# Side-chain requirements of a minibinder for an HTH hxlR-type domain-containing protein

A glutamate on one helix of the target, an HTH hxlR-type domain-containing protein, meets the binder in several ways at once: through a salt bridge, a hydrogen bond and side-chain packing. The binder is an 83-residue miniprotein, examined here as a ranked series of variants.

Target sequence: MRTVVDGDDRRWVLLKQSSESSRVRDPETGEETFRPNDDLEPAGGESPFEALARAVPGPARRILRACHEDWQVGLLVSLADDGPRPVRALLGESAACESDFLGAVTELRAAGLLAETTVAGERAYELTDAGRDGVDALRQTD

Starting binder sequence: GNWAGVMTLEQVKILKEGLENSMDYSPEEKKRFKGYMIRIFRNFGDEDADAAADKMEGMSFDDMLTYAFDLLDEIEREIRRAA

Co-folded model of the target and the binder:
Amino acid sequence: MRTVVDGDDRRWVLLKQSSESSRVRDPETGEETFRPNDDLEPAGGESPFEALARAVPGPARRILRACHEDWQVGLLVSLADDGPRPVRALLGESAACESDFLGAVTELRAAGLLAETTVAGERAYELTDAGRDGVDALRQTD
Amino acid sequence: GNWAGVMTLEQVKILKEGLENSMDYSPEEKKRFKGYMIRIFRNFGDEDADAAADKMEGMSFDDMLTYAFDLLDEIEREIRRAA
């Protein structure tokens, strides 16, 4: 497999090259079609695996890169289910030490998955739209 | 490099806040926080951010703090100039 680009700057994953045409796959939709070989050029800078990753929604990929342990995913799921929650409550429920919790939250905030807010006068965290979209995508059971 | 396409002012603020909080950590906590900083920079998917992560990996925590604050200040200036 390799990544190719057509005359309209659309990117495809080349599955099989024949004498006059090639079977290609849209990496985002998974749709397969045949394109004339004359319409296709090698695409630089992106491997087939990078192209195929775009079949997974960007917010979900962001979660996969920013979460490194189950409890970090559980934190996001908790906020998806329960809405904004005070930092003190989240710390009290976490088995992680405070520094690990705050470090993980720094990473999740930098990834655009969490935002700081206020609940009943206390510092709190909530999911951003991207964080909610990512959790929803990962919990999808199609 | 061209940090305006890599990081936002809000991300700069978040990272500076994390660095400020880390100053009071125990030695073990500082080691773990350095790990988070390195991962955050690698997650940008950019050559300049990867190079910064590589440099931080080779530093002591105190050197990493100085480097990261100076870098984030420069990134902020670049973002503001591009605005």
């Amino acid at each position: 497999m390799r990544t190719v680009v057509d005359g309209d700057d659309r990117r495809w994953v080349l599955l099989k090259q024949s004498s006059e045409s090639s079977r290609v796959r849209d990496p985002e939709t998974g749709e397969e079609t045949f394109r004339p070989n004359d319409d296709l050029e090698p695409a630089g800078g992106e491997s087939p695996f990078e192209a195929l990753a775009r079949a997974v929604p960007g917010p979900a990929r962001r979660i996969l890169r920013a979460c490194h342990e189950d409890w970090q995913v559980g934190l996001l799921v908790s906020l998806a289910d329960d809405g904004p929650r005070p930092v003190r409550a989240l710390l009290g429920e976490s088995a992680a030490c405070e520094s690990d919790f705050l470090g993980a939250v720094t990473e999740l905030r930098a990834a655009g998955l969490l935002a700081e807010t206020t609940v009943a006068g206390e510092r709190a965290y909530e999911l951003t739209d991207a964080g909610r979209d990512g959790v929803d995508a990962l919990r999808q059971t199609d | 490099g061209n940090w305006a396409g890599v990081m936002t002012l809000e991300q700069v603020k978040i990272l500076k806040e994390g660095l400020e909080n880390s100053m009071d950590y125990s030695p073990e906590e500082k080691k773990r926080f350095k790990g988070y900083m390195i991962r955050i920079f690698r997650n940008f998917g950019d050559e300049d951010a990867d190079a910064a992560a590589d440099k931080m990996e080779g530093m002591s925590f105190d050197d990493m703090l100085t480097y990261a604050f100076d870098l984030l200040d420069e990134i902020e200036r670049e973002i503001r100039r591009a605005a």

The glutamate is E107, and the binder's second helix surrounds it with Y36, R39, I40 and N43. Earlier in that helix, E29, R32 and F33 meet target residues S99, D100 and G103, respectively, while the first helix lies against target R109 and A110. Each round makes one change to the working design, the best variant so far, and is judged against it. All structures are predictions, and every shift in binding is computed from them rather than measured.

## 1. Q11L

With Q11L, in the binder's first helix, predicted binding is weaker. Q11 forms a hydrogen bond to the backbone of target A110, which a leucine side chain cannot do. Losing that bond is a plausible cause, although the variant cannot be placed on the target reliably. Glutamine stays.

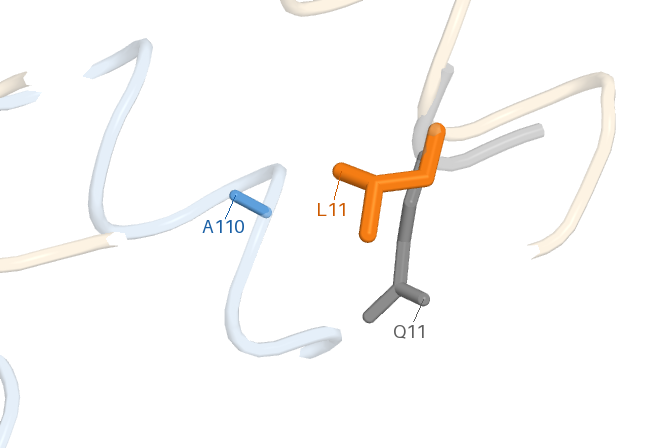
Q11L beside target A110, with the old side chain in gray, the new one in orange and the target in blue. Each close-up shows one of several predicted models, with close polar atoms joined by dashes; the text follows the consensus of the predictions, so the two can differ.

## 2. I40Y

The second-helix change I40Y is predicted to diminish binding greatly. Isoleucine rests against target T106, E107 and A110, whereas the tyrosine variant has no dependable modelled arrangement. The larger ring probably does not fit where the helices meet, and the change is dropped.

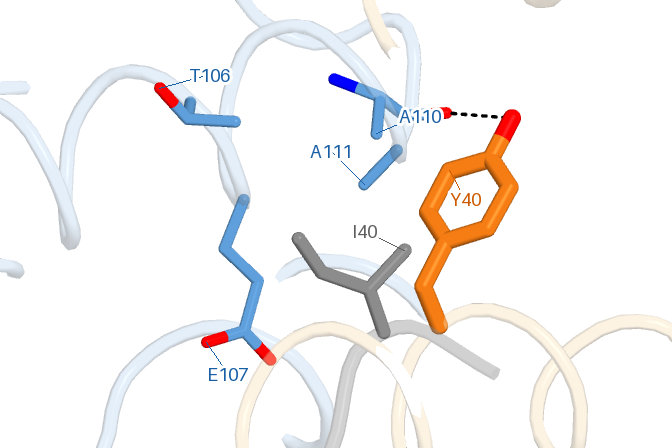
I40Y with target residues T106, E107, A110 and A111.

## 3. G5R

G5R leaves predicted affinity essentially unchanged. In this loop near the binder's N-terminus, neither glycine nor arginine keeps a contact with the target, so the added charge apparently finds no partner. The working design retains G5.

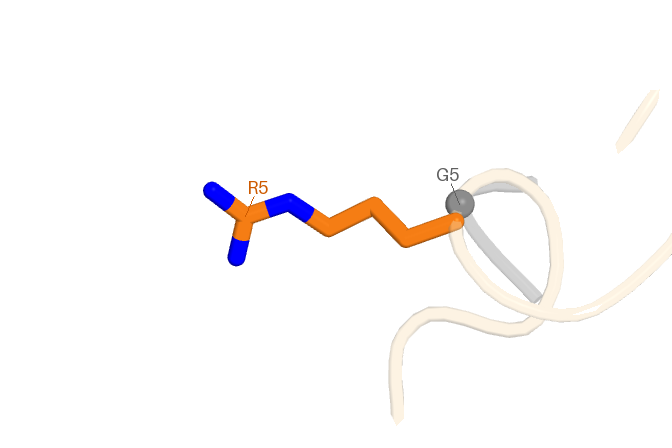
G5R, with no target residue near enough to show.

## 4. R42Q

R42Q comes out about level in the prediction. Although it lies on the second helix next to interface residues, position 42 has no lasting contact with the target as either arginine or glutamine. Its charge seems to matter little, and the change is not adopted.

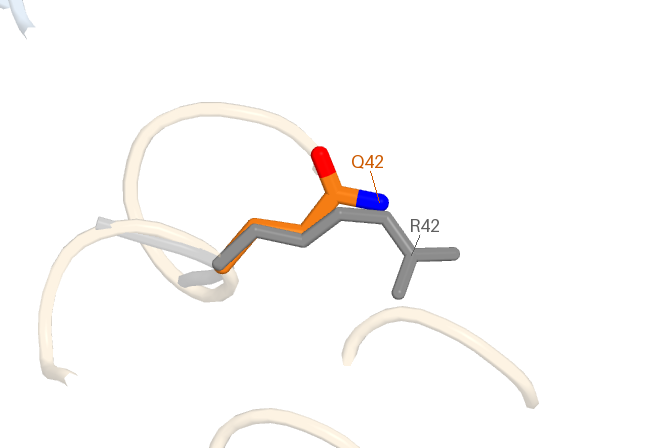
The R42Q site, too far from the target for any of its residues to appear.

## 5. E29K

The E29K variant is expected to be a weaker binder. E29, early in the second helix, leans on target S99, and the lysine variant yields no trustworthy placement. Reversing the charge or disturbing that packing could be responsible, but the contacts do not distinguish these explanations. The starting sequence remains the working design.

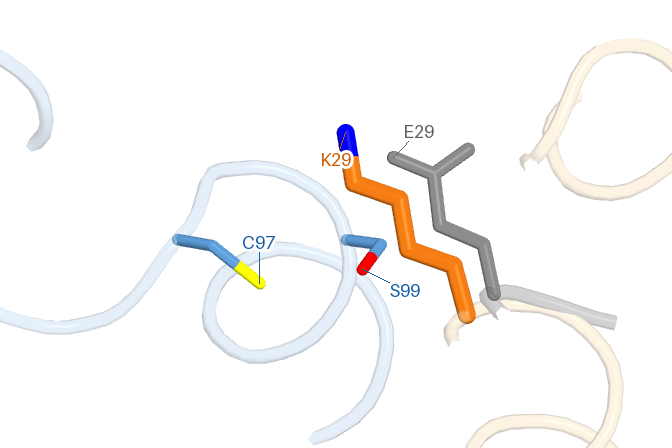
E29K near target C97 and S99.

## 6. Y25L

Predicted affinity increases greatly with Y25L, in the loop between the binder's first and second helices. Tyrosine lies against target S99, while leucine only grazes target L102. Elsewhere, binder N21 and F33 both gain packing against L102.

The smaller side chain may let its neighbours close around this hydrophobic target residue, which would explain a benefit out of proportion to leucine's own contact. Y25L enters the working design.

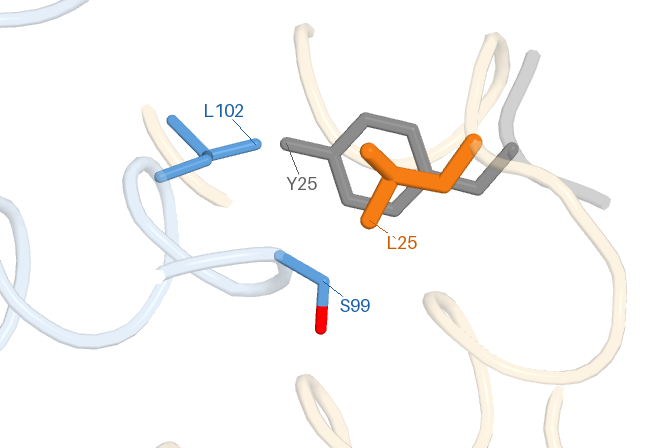
Y25L alongside target S99 and L102.

## 7. L15F

L15F, in the first helix, comes out far behind in the prediction. Leucine brushes target T106 and A110; phenylalanine presses more fully on A110, and binder E29 now sits near the like-charged target E98. The ring may wedge the helices into a less favorable alignment, so a fuller local contact need not help the whole interface. L15 is kept.

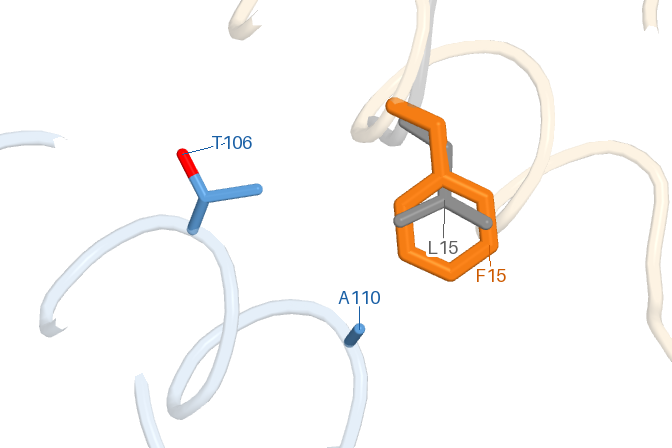
L15F facing target T106 and A110.

## 8. N21F

Predicted binding weakens with N21F. Both asparagine and phenylalanine at this first-helix position contact target L102. An aromatic ring might seem a good partner for leucine, but it adds no new contact and may be too bulky for the space. The working design keeps N21.

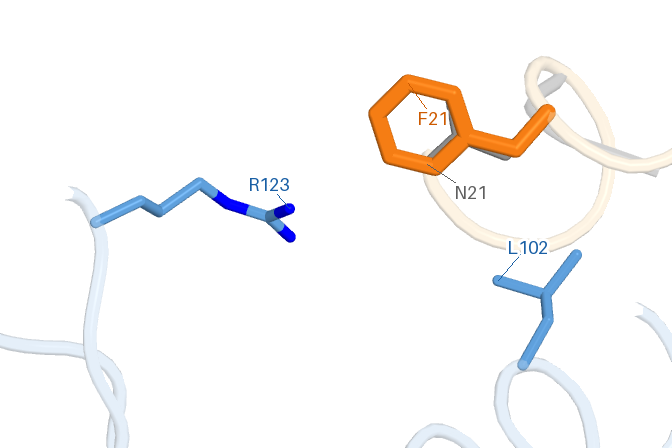
N21F with target L102 and R123.

## 9. I40R

I40R sharply decreases predicted affinity and is set aside. In the working design, isoleucine sits against target T106 and E107; arginine meets A110 instead and forms no salt bridge with E107. Binder Y36 gains contact with target H68, and binder N43 a hydrogen bond to the backbone of target R65, but these do not compensate. Together with I40Y, this suggests a need for a compact, nonpolar side chain.

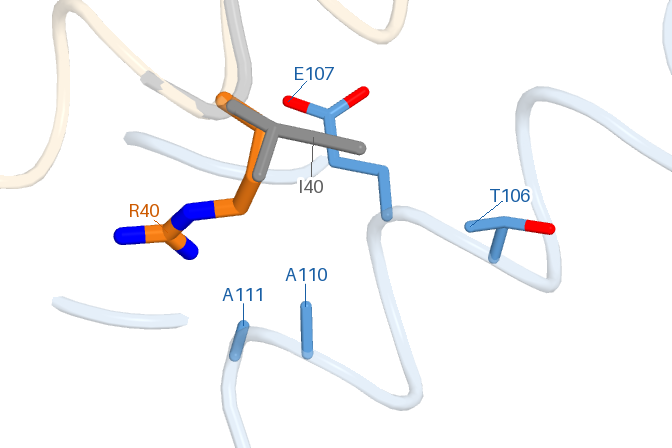
I40R among target T106, E107, A110 and A111.

## 10. I14Q

The first-helix variant I14Q is expected to be a much weaker binder. I14 nestles against target R109 and A110, where the arginine's methylene groups and the alanine's methyl can offer a nonpolar surface. A polar amide probably suits that surface poorly, though the new complex is too uncertain to assign contacts. Isoleucine remains.

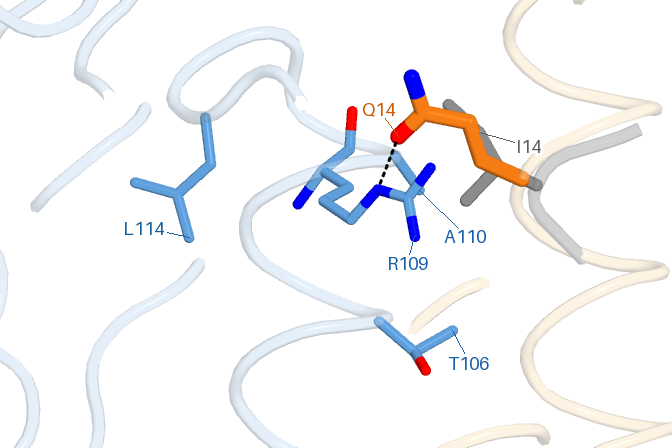
I14Q amid target T106, R109, A110 and L114.

## 11. N21V

N21V makes no appreciable difference to predicted binding. Valine preserves the contact that asparagine makes with target L102. Since a small polar residue and a small nonpolar one fare alike while phenylalanine falls behind, size appears to matter more than polarity here. The working design is unchanged.

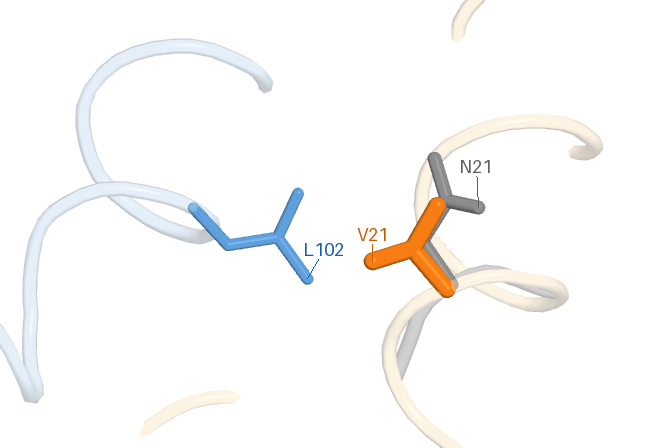
N21V next to target L102.

## 12. F33V

F33V is predicted to diminish binding. From the second helix, phenylalanine covers target L102 and G103, whereas valine holds no persistent contact, and the binder shifts on the target. Binder N21 loses L102, Y36 loses A104, and E17 moves away from the like-charged target E116. In exchange, binder E29 hydrogen-bonds to target S99, and Y36 and I40 reach target T106 and A110, respectively.

Valine is probably too short to fill the space over a glycine, which has no side chain to meet it. F33 is retained.

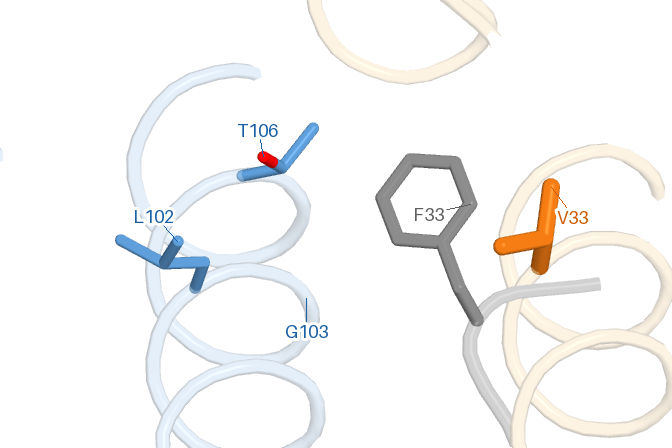
F33V opposite target L102, G103 and T106.

## 13. G45Q

G45Q, in the loop after the binder's second helix, comes out ahead in the prediction. Glycine has no sustained contact with the target, while glutamine just reaches target R65. The longer polar side chain may extend the edge of the interface, though so light a touch hardly explains the gain. Q45 joins L25 in the working design.

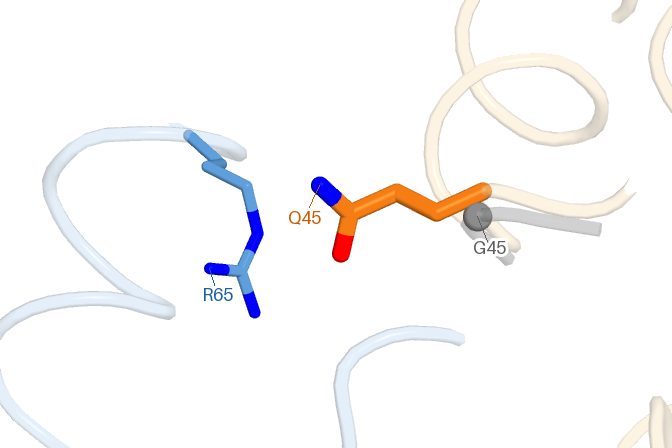
G45Q beside target R65.

## 14. I14T

Predicted binding is far weaker with I14T. Threonine still contacts target R109 and A110, so the identity of its partners does not account for the loss. It shares isoleucine's branching but is shorter and carries a hydroxyl, and it probably buries less nonpolar surface. The change is discarded.

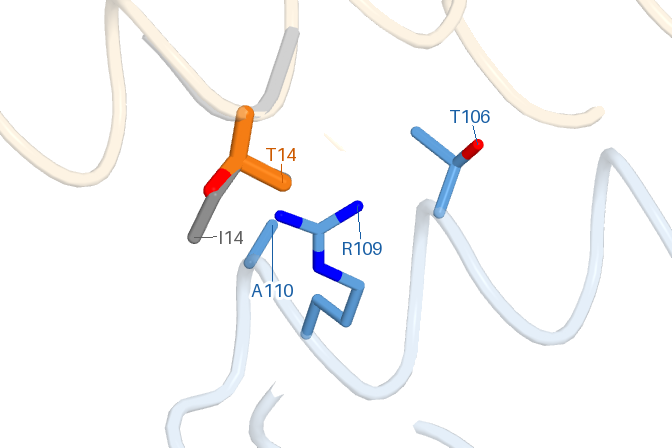
I14T with target T106, R109 and A110.

## 15. I14L

I14L causes a large decrease in predicted affinity. Leucine keeps the contact with target R109 but loses A110. Because it matches isoleucine in size and is similarly hydrophobic, the position of the branch is the likely difference. Taken together, the variants at position 14 suggest that both shape and nonpolar character count, and I14 stays.

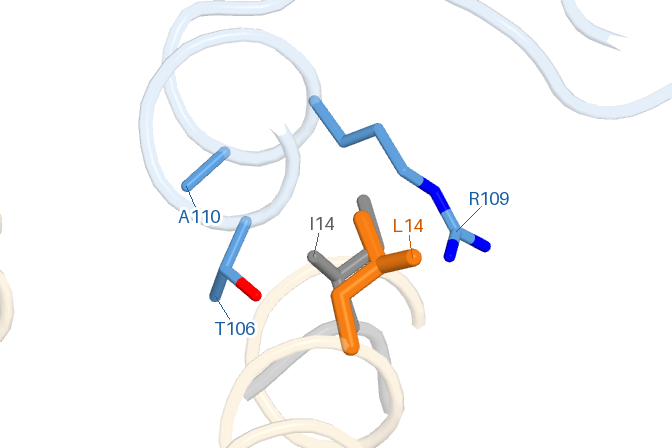
I14L against target T106, R109 and A110.

## 16. D24G

The D24G variant is expected to bind about as well as the working design. Position 24, at the end of the first helix, does not engage the target consistently with either residue, so removing the carboxylate appears to cost the interface nothing. The change is not carried forward.

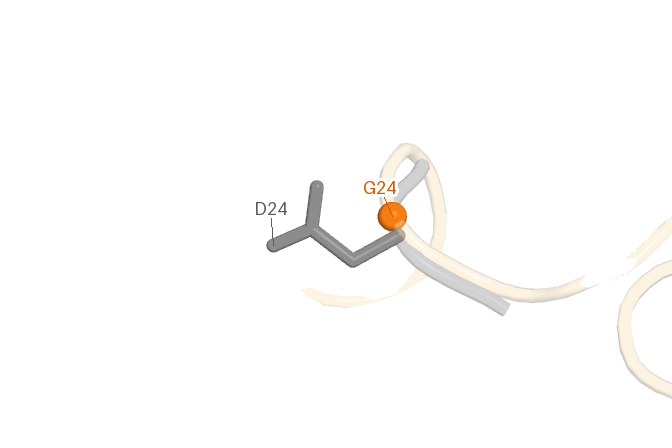
D24G, with no target residue within drawing range.

## 17. G18Q

G18Q falls far behind in the prediction. This first-helix glycine skims target L102 and T106, and with glutamine no convincing bound arrangement emerges. Glutamine generally favors a helix more than glycine does, but here the absence of a side chain probably lets the two proteins approach closely. G18 is preserved.

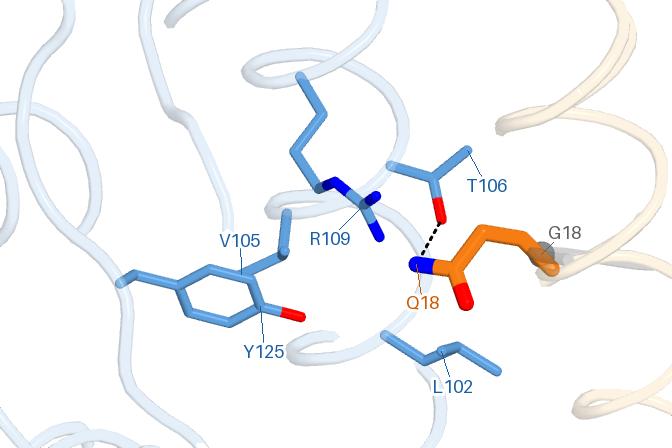
G18Q surrounded by target L102, V105, T106, R109 and Y125.

## 18. F33H

With F33H, predicted binding is much weaker, and the change is rejected. Phenylalanine's packing on target L102 and G103 dwindles to a glancing contact with G103, and a new hydrogen bond from binder N43 to the backbone of target R65 does not offset it. Histidine is aromatic but smaller and more polar. Alongside F33V, this implies that the position needs both reach and hydrophobicity.

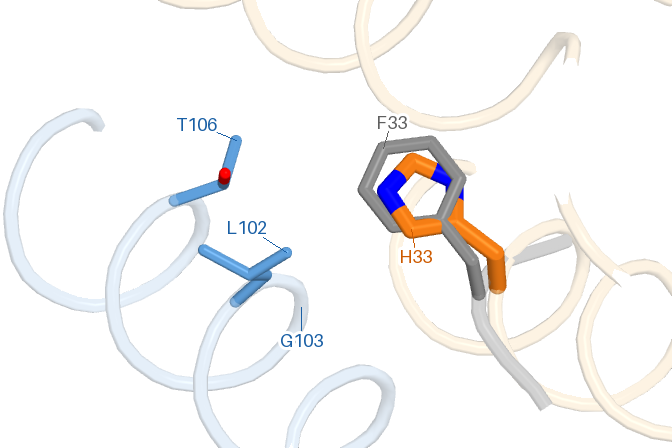
F33H near target L102, G103 and T106.

## The final design and what the predictions favor

The best design carries Y25L and G45Q. Its interface is modelled with confidence, and its predicted binding is far stronger than that of the starting design.

Final binder sequence: GNWAGVMTLEQVKILKEGLENSMDLSPEEKKRFKGYMIRIFRNFQDEDADAAADKMEGMSFDDMLTYAFDLLDEIEREIRRAA

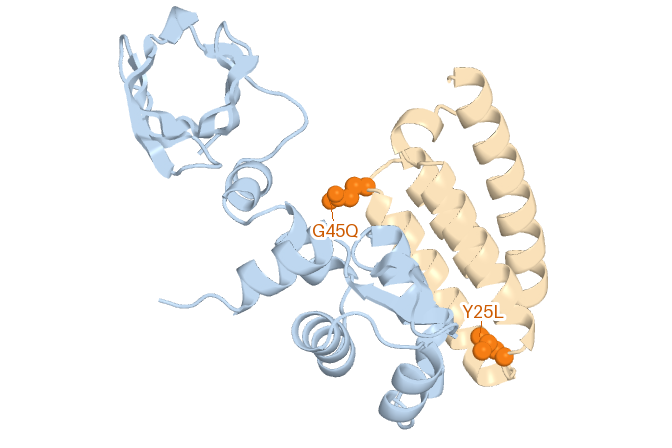
The whole final complex, with the target in pale blue, the binder in pale orange and the side chains that differ from the start as orange spheres.

The predictions favor closely fitted nonpolar side chains along the target helix from L102 to A110. On the binder, that means isoleucine at 14 against R109 and A110, phenylalanine at 33 over L102 and G103, and isoleucine at 40 against T106 and E107. Around target L102, they favor leucine over tyrosine at binder position 25, a small residue such as asparagine or valine at 21, and glycine at 18.

Polar residues border this core. Binder Q11 bonds to the backbone of target A110, E29 meets target S99, and Q45 lies near target R65; each is preferred to the one alternative examined. The final model also has salt bridges from binder E17, R32 and R39 to target R109, D100 and E107, respectively. Hydrogen bonds run from binder Y36, R39 and N43 to target Q72, H68 and E107, and the Y36 ring lies along the target helix. These latter positions are not varied, so their individual worth is untested.

The changes to avoid, according to the predictions, are added bulk at binder positions 15, 18, 21 and 40, a polar or differently branched residue at 14, a smaller or more polar one at 33, leucine at 11 and lysine at 29. The substitutions at 5, 24 and 42, away from the contact surface, leave predicted binding much the same.